Q: An aspartate on a strand, with glutamates nearby, marks this site on a HicB family antitoxin from Thioalkalivibrio. The binder is a nanobody, and each chain is numbered sequentially.

Target: MRYMSYGVRLSRDEAGRYLVTCRDVPEALTDGESQEEALREMGDALRVALAGYVTEGRPIPTPSLTRDGETIVEVDVD

Starting nanobody: DVQLVESGGGVVQPGGSLRLSCVASGYTFGFYAMGWYRQAPGKEREKVAHIFLHGRARYADSAKGRFTISRDESKNTVYLQMNSLRPEDTAAYYCRADSAPYGEDYWGQGTLVTVSS

Here is the predicted structure of the unmutated complex.
């Protein structure tokens, strides 16, 4: 099993939901009603997005150094 | 270039159902956040539903419990199943695609839905 770790950013929307984005993998976007839910959903969003890169023969984006305010999400890339 | 083509609109009686389709072309894996918007005559365009890349969906209050958004990646298509239609659902319905979080928005030409006796 091979894992990659991406820094993600959580922000509150107007409805009080948590929007989650990843600057290294812009295609991975989701939200959740709580931080825990949003991060869990982001793990799935990243997995789907990275599978798209593989399917198209594009290199999987290399994780950037995590910035202040980002949370780490690990993704199984195998 | 991303191109979006809507279909499935028409005239239906109150309480009826319609399924709208949005076929996307011009990108290599057919996923960004995808959504449906509508604009009734004399009103501003409003979001109806959207679906994220991994399948999570969100709905406007007016659509909850009646409309279902879904996607079929093998056909590069997003659907809006509309049940229990009401006269106030009468509008032009537009498909939208965007890339997260900094991508360009792409819009279809629209498909007309009329709910009338």
């Amino acid at each position: 099993m091979r894992y990659m770790s991406y820094g993600v950013r959580l922000s509150r929307d107007e409805a009080g939901r948590y929007l989650v984005t990843c600057r290294d993998v812009p295609e991975a976007l989701t939200d959740g009603e709580s931080q825990e839910e949003a991060l869990r959903e982001m793990g799935d969003a990243l997995r789907v997005a990275l599978a798209g890169y593989v399917t198209e023969g594009r290199p999987i984006p290399t994780p950037s150094l995590t910035r202040d305010g980002e949370t780490i999400v690990e993704v199984d890339v195998d | 270039d991303v191109q979006l083509v809507e279909s499935g609109g028409g005239v239906v009686q109150p309480g009826g159902s319609l399924r709208l389709s949005c076929v996307a072309s011009g990108y290599t894996f057919g996923f960004y956040a995808m959504g449906w918007y509508r604009q009734a005559p004399g009103k501003e365009r409003e979001k109806v539903a959207h679906i994220f890349l991994h399948g999570r969906a969100r709905y406007a209050d007016s659509a909850k419990g009646r409309f279902t958004i879904s996607r079929d990646e093998s056909k590069n298509t997003v659907y809006l199943q509309m049940n229990s239609l009401r006269p106030e659902d009468t509008a032009a319905y537009y498909c939208r695609a965007d890339s997260a979080p900094y991508g360009e928005d792409y819009w279809g030409q629209g498909t007309l839905v009329t709910v009338s006796s």

What do the answers rest on?

A: Every structure and outcome is computed, and none has experimental confirmation.

Q: Relative to the start, would p.Thr28Pro and p.Phe29Leu in CDR1 be expected to raise or lower binding?

A: They are predicted to lower it. Binder Thr28 and the Phe29 backbone hydrogen-bond to target Glu56, and the ring rests against target Gly52. Proline cannot donate a hydrogen bond, which may matter, but the variant has no reliable pose to inspect.

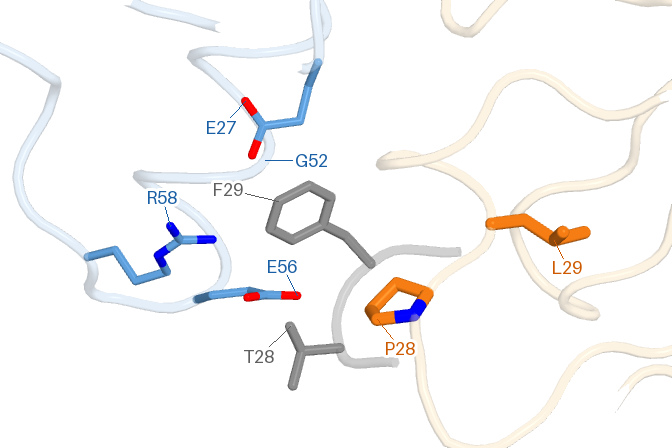
Swaps p.Thr28Pro and p.Phe29Leu near target Gly52 and Glu56, with old side chains gray, new ones orange and target residues blue. Only one of the repeated predictions is pictured each time, with dashes for its possible hydrogen bonds; a bond that most other predictions lack is treated as absent in the text.

Q: Do p.Gly30Arg in CDR1 and p.Pro101Leu in CDR3 make a weaker binder in the prediction?

A: No, a stronger one is predicted, and it becomes the running best. The contacts don't explain why: binder Arg30 nears the like-charged target Arg58, and Leu101 only grazes target Pro26, where the proline was packed.

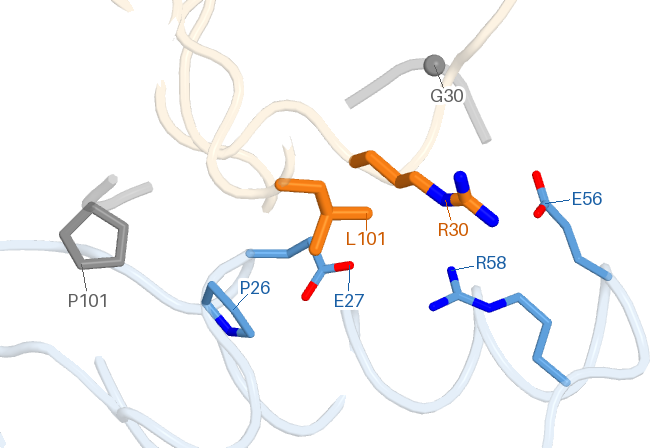
Swaps p.Gly30Arg and p.Pro101Leu near target Pro26 and Arg58.

Q: Is the design with p.Phe52His, p.Leu53Val and p.His54Glu in CDR2 predicted to be the better binder?

A: No, far worse, with no dependable pose. Binder Phe52 covers target Leu29, Thr30 and Asp31, Leu53 meets target Val48 and Ala49, and His54 hydrogen-bonds to target Glu41. A glutamate beside that acid and target Asp44 would plausibly be repelled.

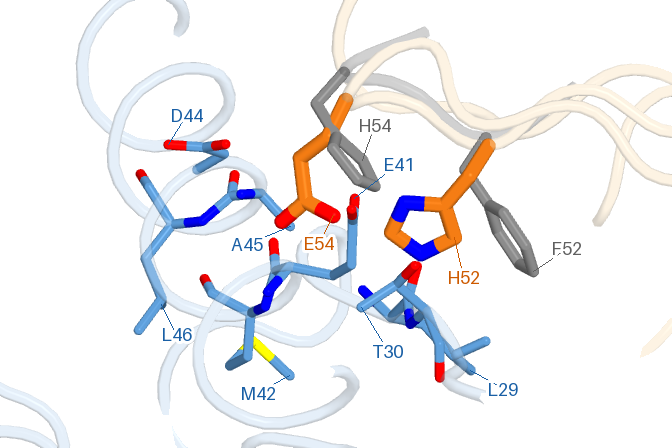
Swaps p.Phe52His and p.His54Glu near target Leu29, Glu41 and Asp44.

Q: Would p.Phe29Leu and p.Tyr32Glu in CDR1 be expected to raise or lower binding?

A: Neither; predicted binding is about the same, so the running best stands. Binder Leu29 loses the ring's contact with target Gly52, while Glu32 lies against target Glu27 and Leu29 as the tyrosine did. Neither ring seems essential here.

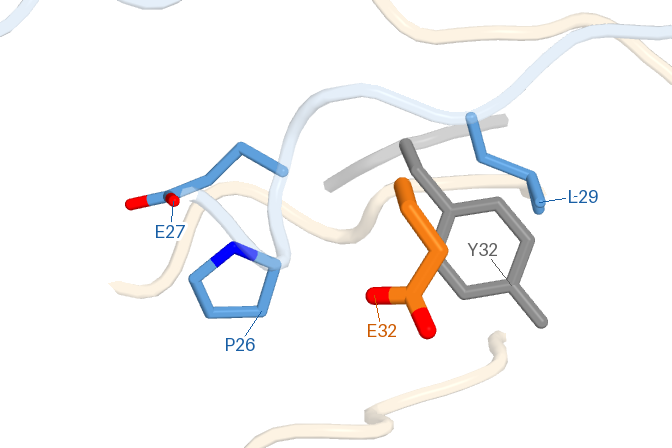
Swap p.Tyr32Glu near target Glu27 and Leu29.

Q: Do p.Phe29Arg in CDR1 and p.Leu101Phe in CDR3 weaken predicted binding?

A: Yes, the prediction is weaker. Binder Phe101 reaches target Leu19, Thr21 and Leu29, but Arg29 leaves target Gly52 for the positive target Arg58. Binder Arg56 also loses its salt bridge and backbone hydrogen bond to target Asp31, perhaps outweighing the added packing.

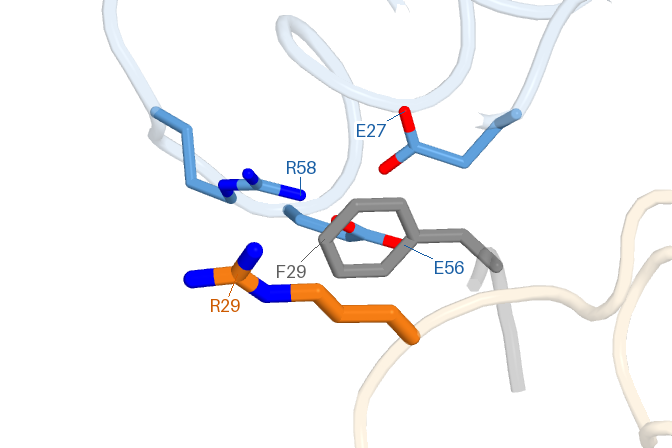
Swap p.Phe29Arg near target Glu56 and Arg58.

Q: Is the design with p.His54Ile and p.Arg58Lys in CDR2 predicted to bind better?

A: No, far worse, and its placement is uncertain. Isoleucine cannot replace the hydrogen bond from binder His54 to target Glu41. Lysine keeps the charge of binder Arg58 but may not reproduce its salt bridges to target Asp31 and Glu33.

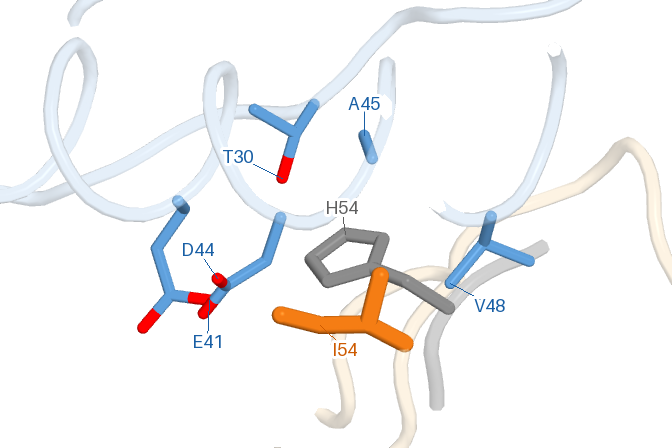
Swap p.His54Ile near target Thr30, Glu41 and Asp44.

Q: Which way would p.Leu53Ile and p.His54Asn in CDR2, with p.Ser99Arg in CDR3, move predicted binding?

A: Sharply up, by prediction, giving a new running best. Binder Ile53 adds target Ala45 to its contacts with Val48 and Ala49. The compact amide of binder Asn54 keeps a hydrogen bond to target Glu41 and adds bonds to that residue's backbone and to Thr30. Binder Arg99 forms a salt bridge with target Glu27, where serine made no lasting contact, though it also nears target Arg58. The pose shifts too, so no single swap earns the credit.

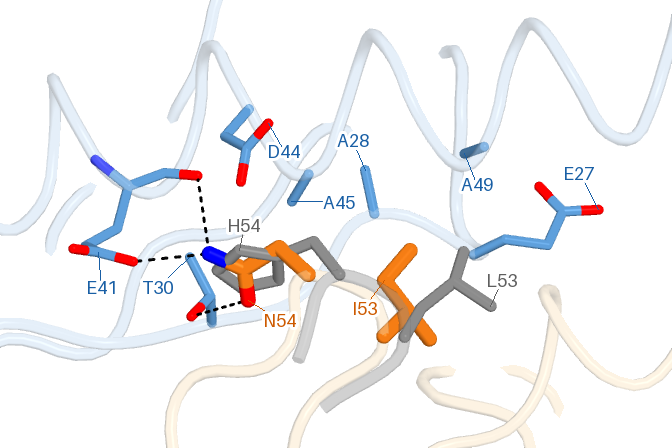
Swaps p.Leu53Ile and p.His54Asn near target Thr30, Glu41, Ala45 and Ala49.

Q: Are p.Ala33Ile in CDR1, with p.Ala100Pro and p.Tyr102Leu in CDR3, expected to make a weaker binder?

A: No, a stronger one in the prediction, and all three carry forward. Binder Ile33 now brushes target Leu29, while Pro100 stays on that leucine but leaves target Glu27. Binder Leu102 lies against target Pro26 and Glu27 without the tyrosine's hydrogen bond. Proline may stiffen the loop; the contacts alone show little gain.

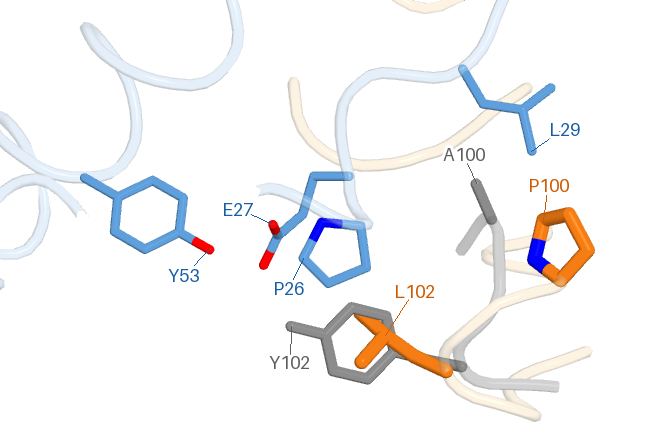
Swaps p.Ala100Pro and p.Tyr102Leu near target Pro26, Glu27 and Leu29.

Q: Is the design with p.Phe31Tyr in CDR1 and p.Phe52Trp in CDR2 predicted to be better?

A: No, worse. Binder Trp52 keeps its packing and adds a hydrogen bond to target Asp31. But binder Phe31 spans target Glu27, Ala49, Gly52, Tyr53 and Glu56, whereas tyrosine meets only Val48 and Gly52. Its hydroxyl may not fit. Binder Thr28 also lets go of target Glu56.

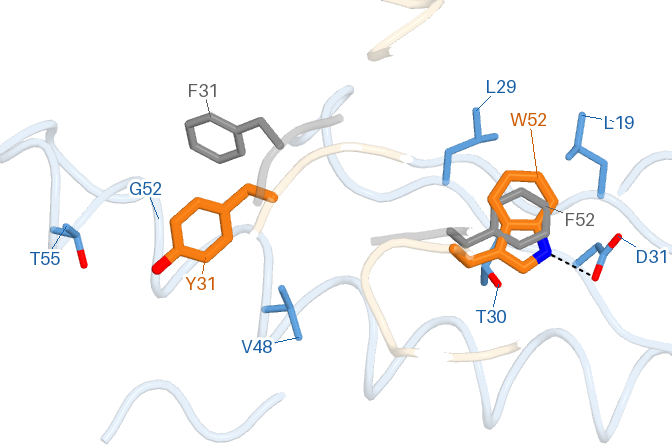
Swaps p.Phe31Tyr and p.Phe52Trp near target Asp31, Val48 and Gly52.

Q: Would p.Ile33Trp in CDR1, p.Phe52Ser in CDR2 and p.Leu102Phe in CDR3 be predicted to raise or lower binding?

A: They are expected to lower it greatly, and no convincing pose emerges. Serine removes the binder ring covering target Leu29 through Asp31, while the larger rings might crowd target Leu29 and Pro26. These effects cannot be separated.

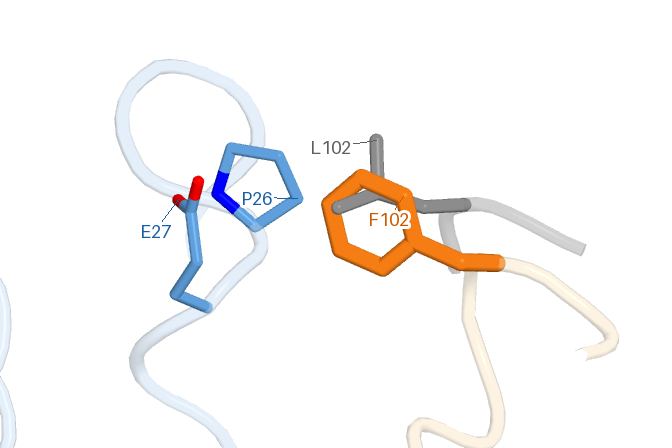
Swap p.Leu102Phe near target Pro26 and Glu27.

Q: Do p.Tyr27Asp in CDR1 and p.Arg58Asn in CDR2 weaken modelled binding?

A: No, predicted binding strengthens, and this becomes the running best. Binder Asn58 trades salt bridges with target Asp31 and Glu33 for a hydrogen bond to Asp31. It still touches target Arg17, now without charge repulsion, which may be the benefit. Binder Asp27 offers no obvious help, sitting near the like-charged target Glu56 where tyrosine made no stable contact.

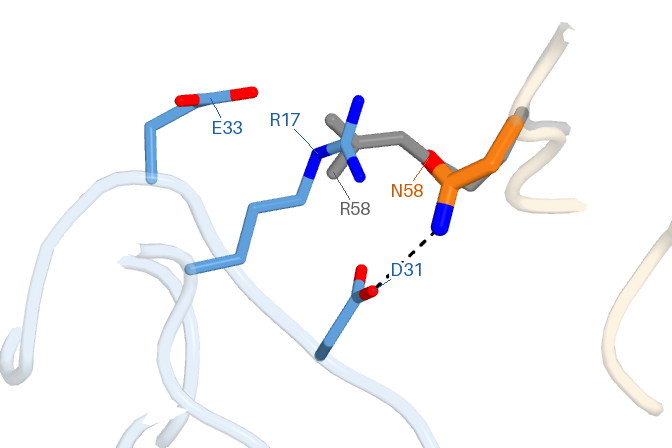
Swap p.Arg58Asn near target Arg17, Asp31 and Glu33.

Q: Is the design with p.Asn58Ala in CDR2, plus p.Arg99Lys and p.Leu101Asn in CDR3, predicted to be better?

A: No, far worse. Binder Ala58 loses target Arg17 and Asp31, and Lys99 fails to keep the salt bridge to target Glu27. Binder Leu101 has by now settled against target Thr21, Pro26 and Leu29; asparagine keeps only Pro26, and a hydrogen bond to its backbone apparently cannot offset these losses.

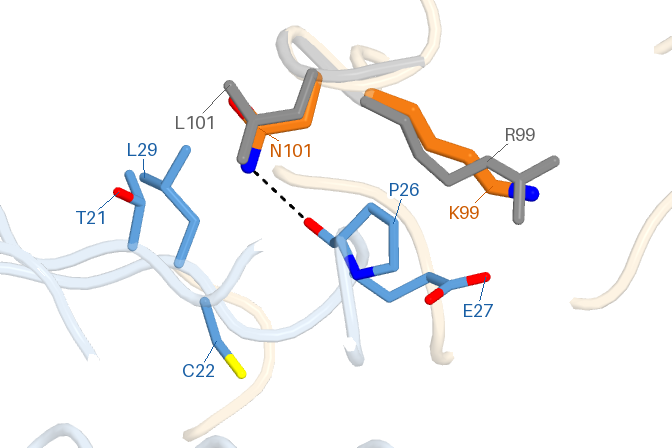
Swaps p.Arg99Lys and p.Leu101Asn near target Pro26, Glu27 and Leu29.

Q: Would p.Asn58Ser in CDR2 and p.Leu101Gly in CDR3 be expected to raise or lower binding?

A: Lower it, according to the prediction. Binder Ser58 hydrogen-bonds to target Arg17 instead of Asp31. Binder Gly101 merely skims target Pro26, probably leaving bare the surface that leucine covered. Binder Asn54 also trades its bond to target Thr30 for one to Asp44.

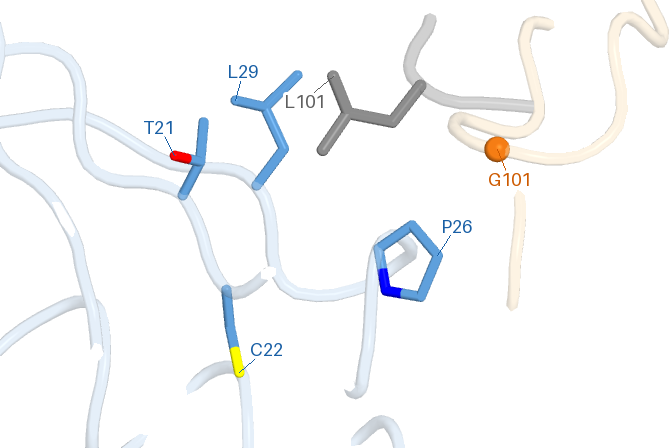
Swap p.Leu101Gly near target Thr21, Pro26 and Leu29.

Q: Are p.Phe31Lys in CDR1, with p.Phe52Ala and p.Ile53Val in CDR2, expected to make a weaker binder?

A: Yes, much weaker in the prediction, with no trustworthy pose. Binder Phe31 and Ile53 cover the target helix around Ala49, and Phe52 covers the neighbouring strand. Removing both rings and shortening the isoleucine probably strips away too much nonpolar contact.

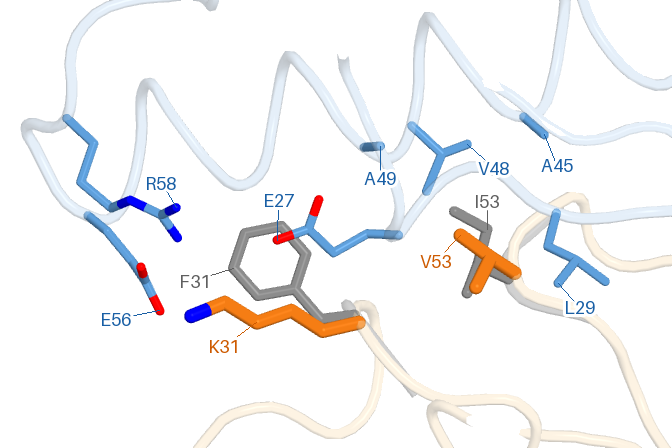
Swaps p.Phe31Lys and p.Ile53Val near target Ala45, Val48, Ala49 and Glu56.

Q: Is the design with p.Asp27Lys and p.Arg30Asn in CDR1 predicted to be better?

A: No, comparable, so neither swap is kept. Binder Lys27 removes the like-charge pairing with target Glu56 but finds no steady partner. Binder Arg30 lies on target Val48 and Ala51; asparagine meets Val48 and Gly52 and hydrogen-bonds to the Val48 backbone. This edge seems tolerant.

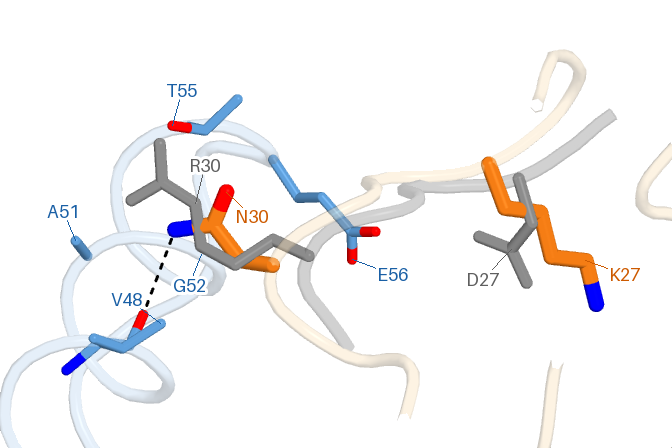
Swaps p.Asp27Lys and p.Arg30Asn near target Val48, Gly52 and Glu56.

Q: Would p.Asn58Leu in CDR2 and p.Leu101Phe in CDR3 be predicted to raise or lower binding?

A: A large drop is expected. Binder Leu58 still touches target Arg17 but cannot hydrogen-bond to Asp31, and a greasy side chain may suit those charged neighbours poorly. Binder Phe101 keeps target Thr21 and Leu29 but loses Pro26.

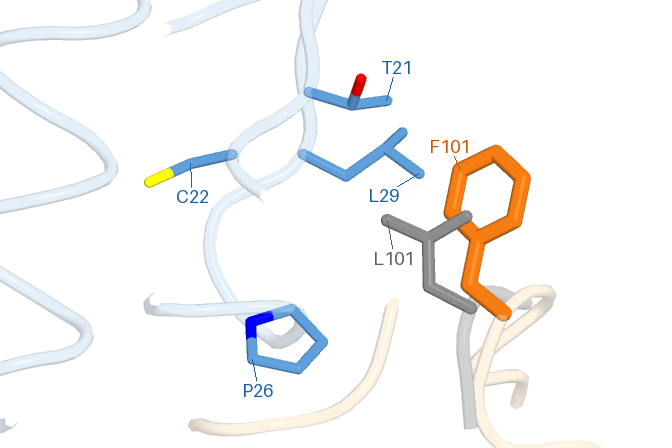
Swap p.Leu101Phe near target Thr21, Pro26 and Leu29.

Q: Do p.Phe52Tyr and p.Arg56Ile in CDR2 weaken computed binding?

A: Yes, predicted binding is far weaker. Binder Tyr52 retains the ring's contacts and adds a hydrogen bond to target Asp31. Binder Arg56, however, forms salt bridges with target Asp31, Glu33 and Glu37 and bonds to the Asp31 backbone, while isoleucine only touches target Glu41. Losing that network is the likelier cause.

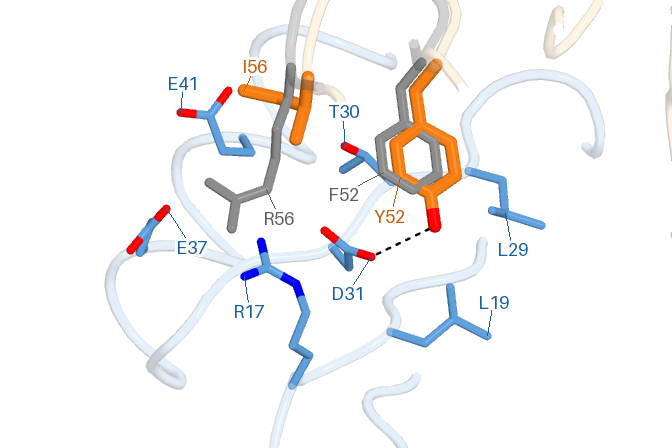
Swaps p.Phe52Tyr and p.Arg56Ile near target Asp31, Glu37 and Glu41.

Q: Is the design with p.Phe52Trp, p.Arg56Ile and p.Asn58Val in CDR2 predicted to be better?

A: No, far worse, without a credible pose. Binder Ile56 and Val58 can make none of their predecessors' polar bonds to target Asp31, and the larger ring over target Leu29 and Thr30 apparently cannot compensate.

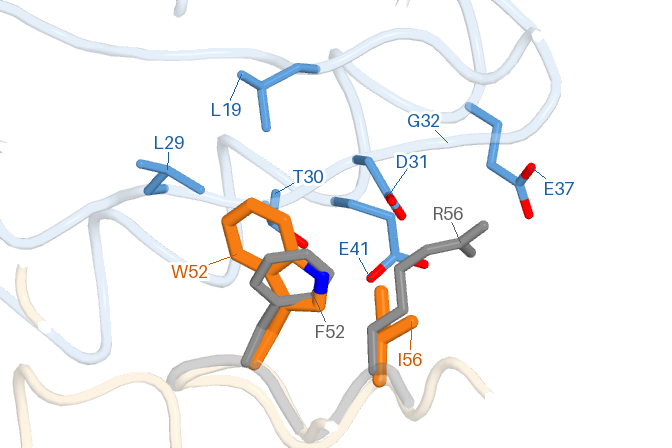
Swaps p.Phe52Trp and p.Arg56Ile near target Leu29, Asp31 and Glu37.

Q: Which design comes out best overall?

A: The one carrying p.Tyr27Asp, p.Gly30Arg, p.Ala33Ile, p.Leu53Ile, p.His54Asn, p.Arg58Asn, p.Ser99Arg, p.Ala100Pro, p.Pro101Leu and p.Tyr102Leu. It is predicted to bind far better than the start, with a confidently modelled interface.

Final nanobody: DVQLVESGGGVVQPGGSLRLSCVASGDTFRFYIMGWYRQAPGKEREKVAHIFINGRANYADSAKGRFTISRDESKNTVYLQMNSLRPEDTAAYYCRADRPLLGEDYWGQGTLVTVSS

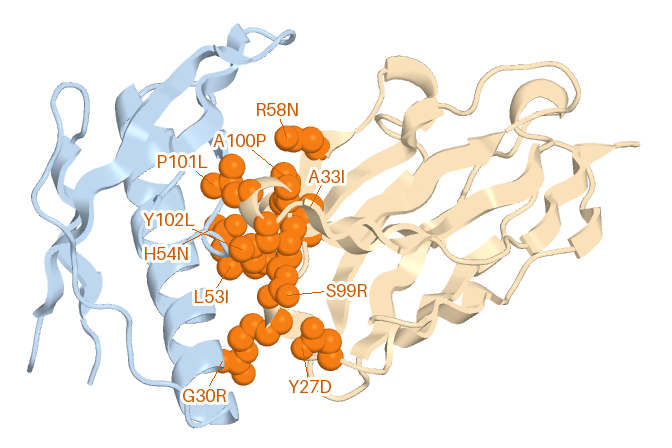
The final complex, with the target pale blue, the binder pale orange and side chains that differ from the start as orange spheres.

Q: What does this target want from a binder?

A: Since the swaps come in groups, each preference is an inference. In CDR2, the predictions favor Phe52 over the target strand, Ile53 against the helix, and Asn54 bonding to target Thr30 and Glu41. They favor Arg56 facing the acids around target Asp31, and a neutral, polar Asn58 between that aspartate and target Arg17.

Elsewhere they favor binder Phe31 on the helix, Arg99 paired with target Glu27, and nonpolar Ile33, Pro100, Leu101 and Leu102 around target Pro26 and Leu29. Binder positions 27 and 30 appear more forgiving.

The predictions disfavor designs that replace binder Phe31, Phe52 or Leu101, put an acid at 54, or put aliphatic side chains at 54, 56 or 58. An added hydrogen bond does not appear to make up for lost packing or salt bridges.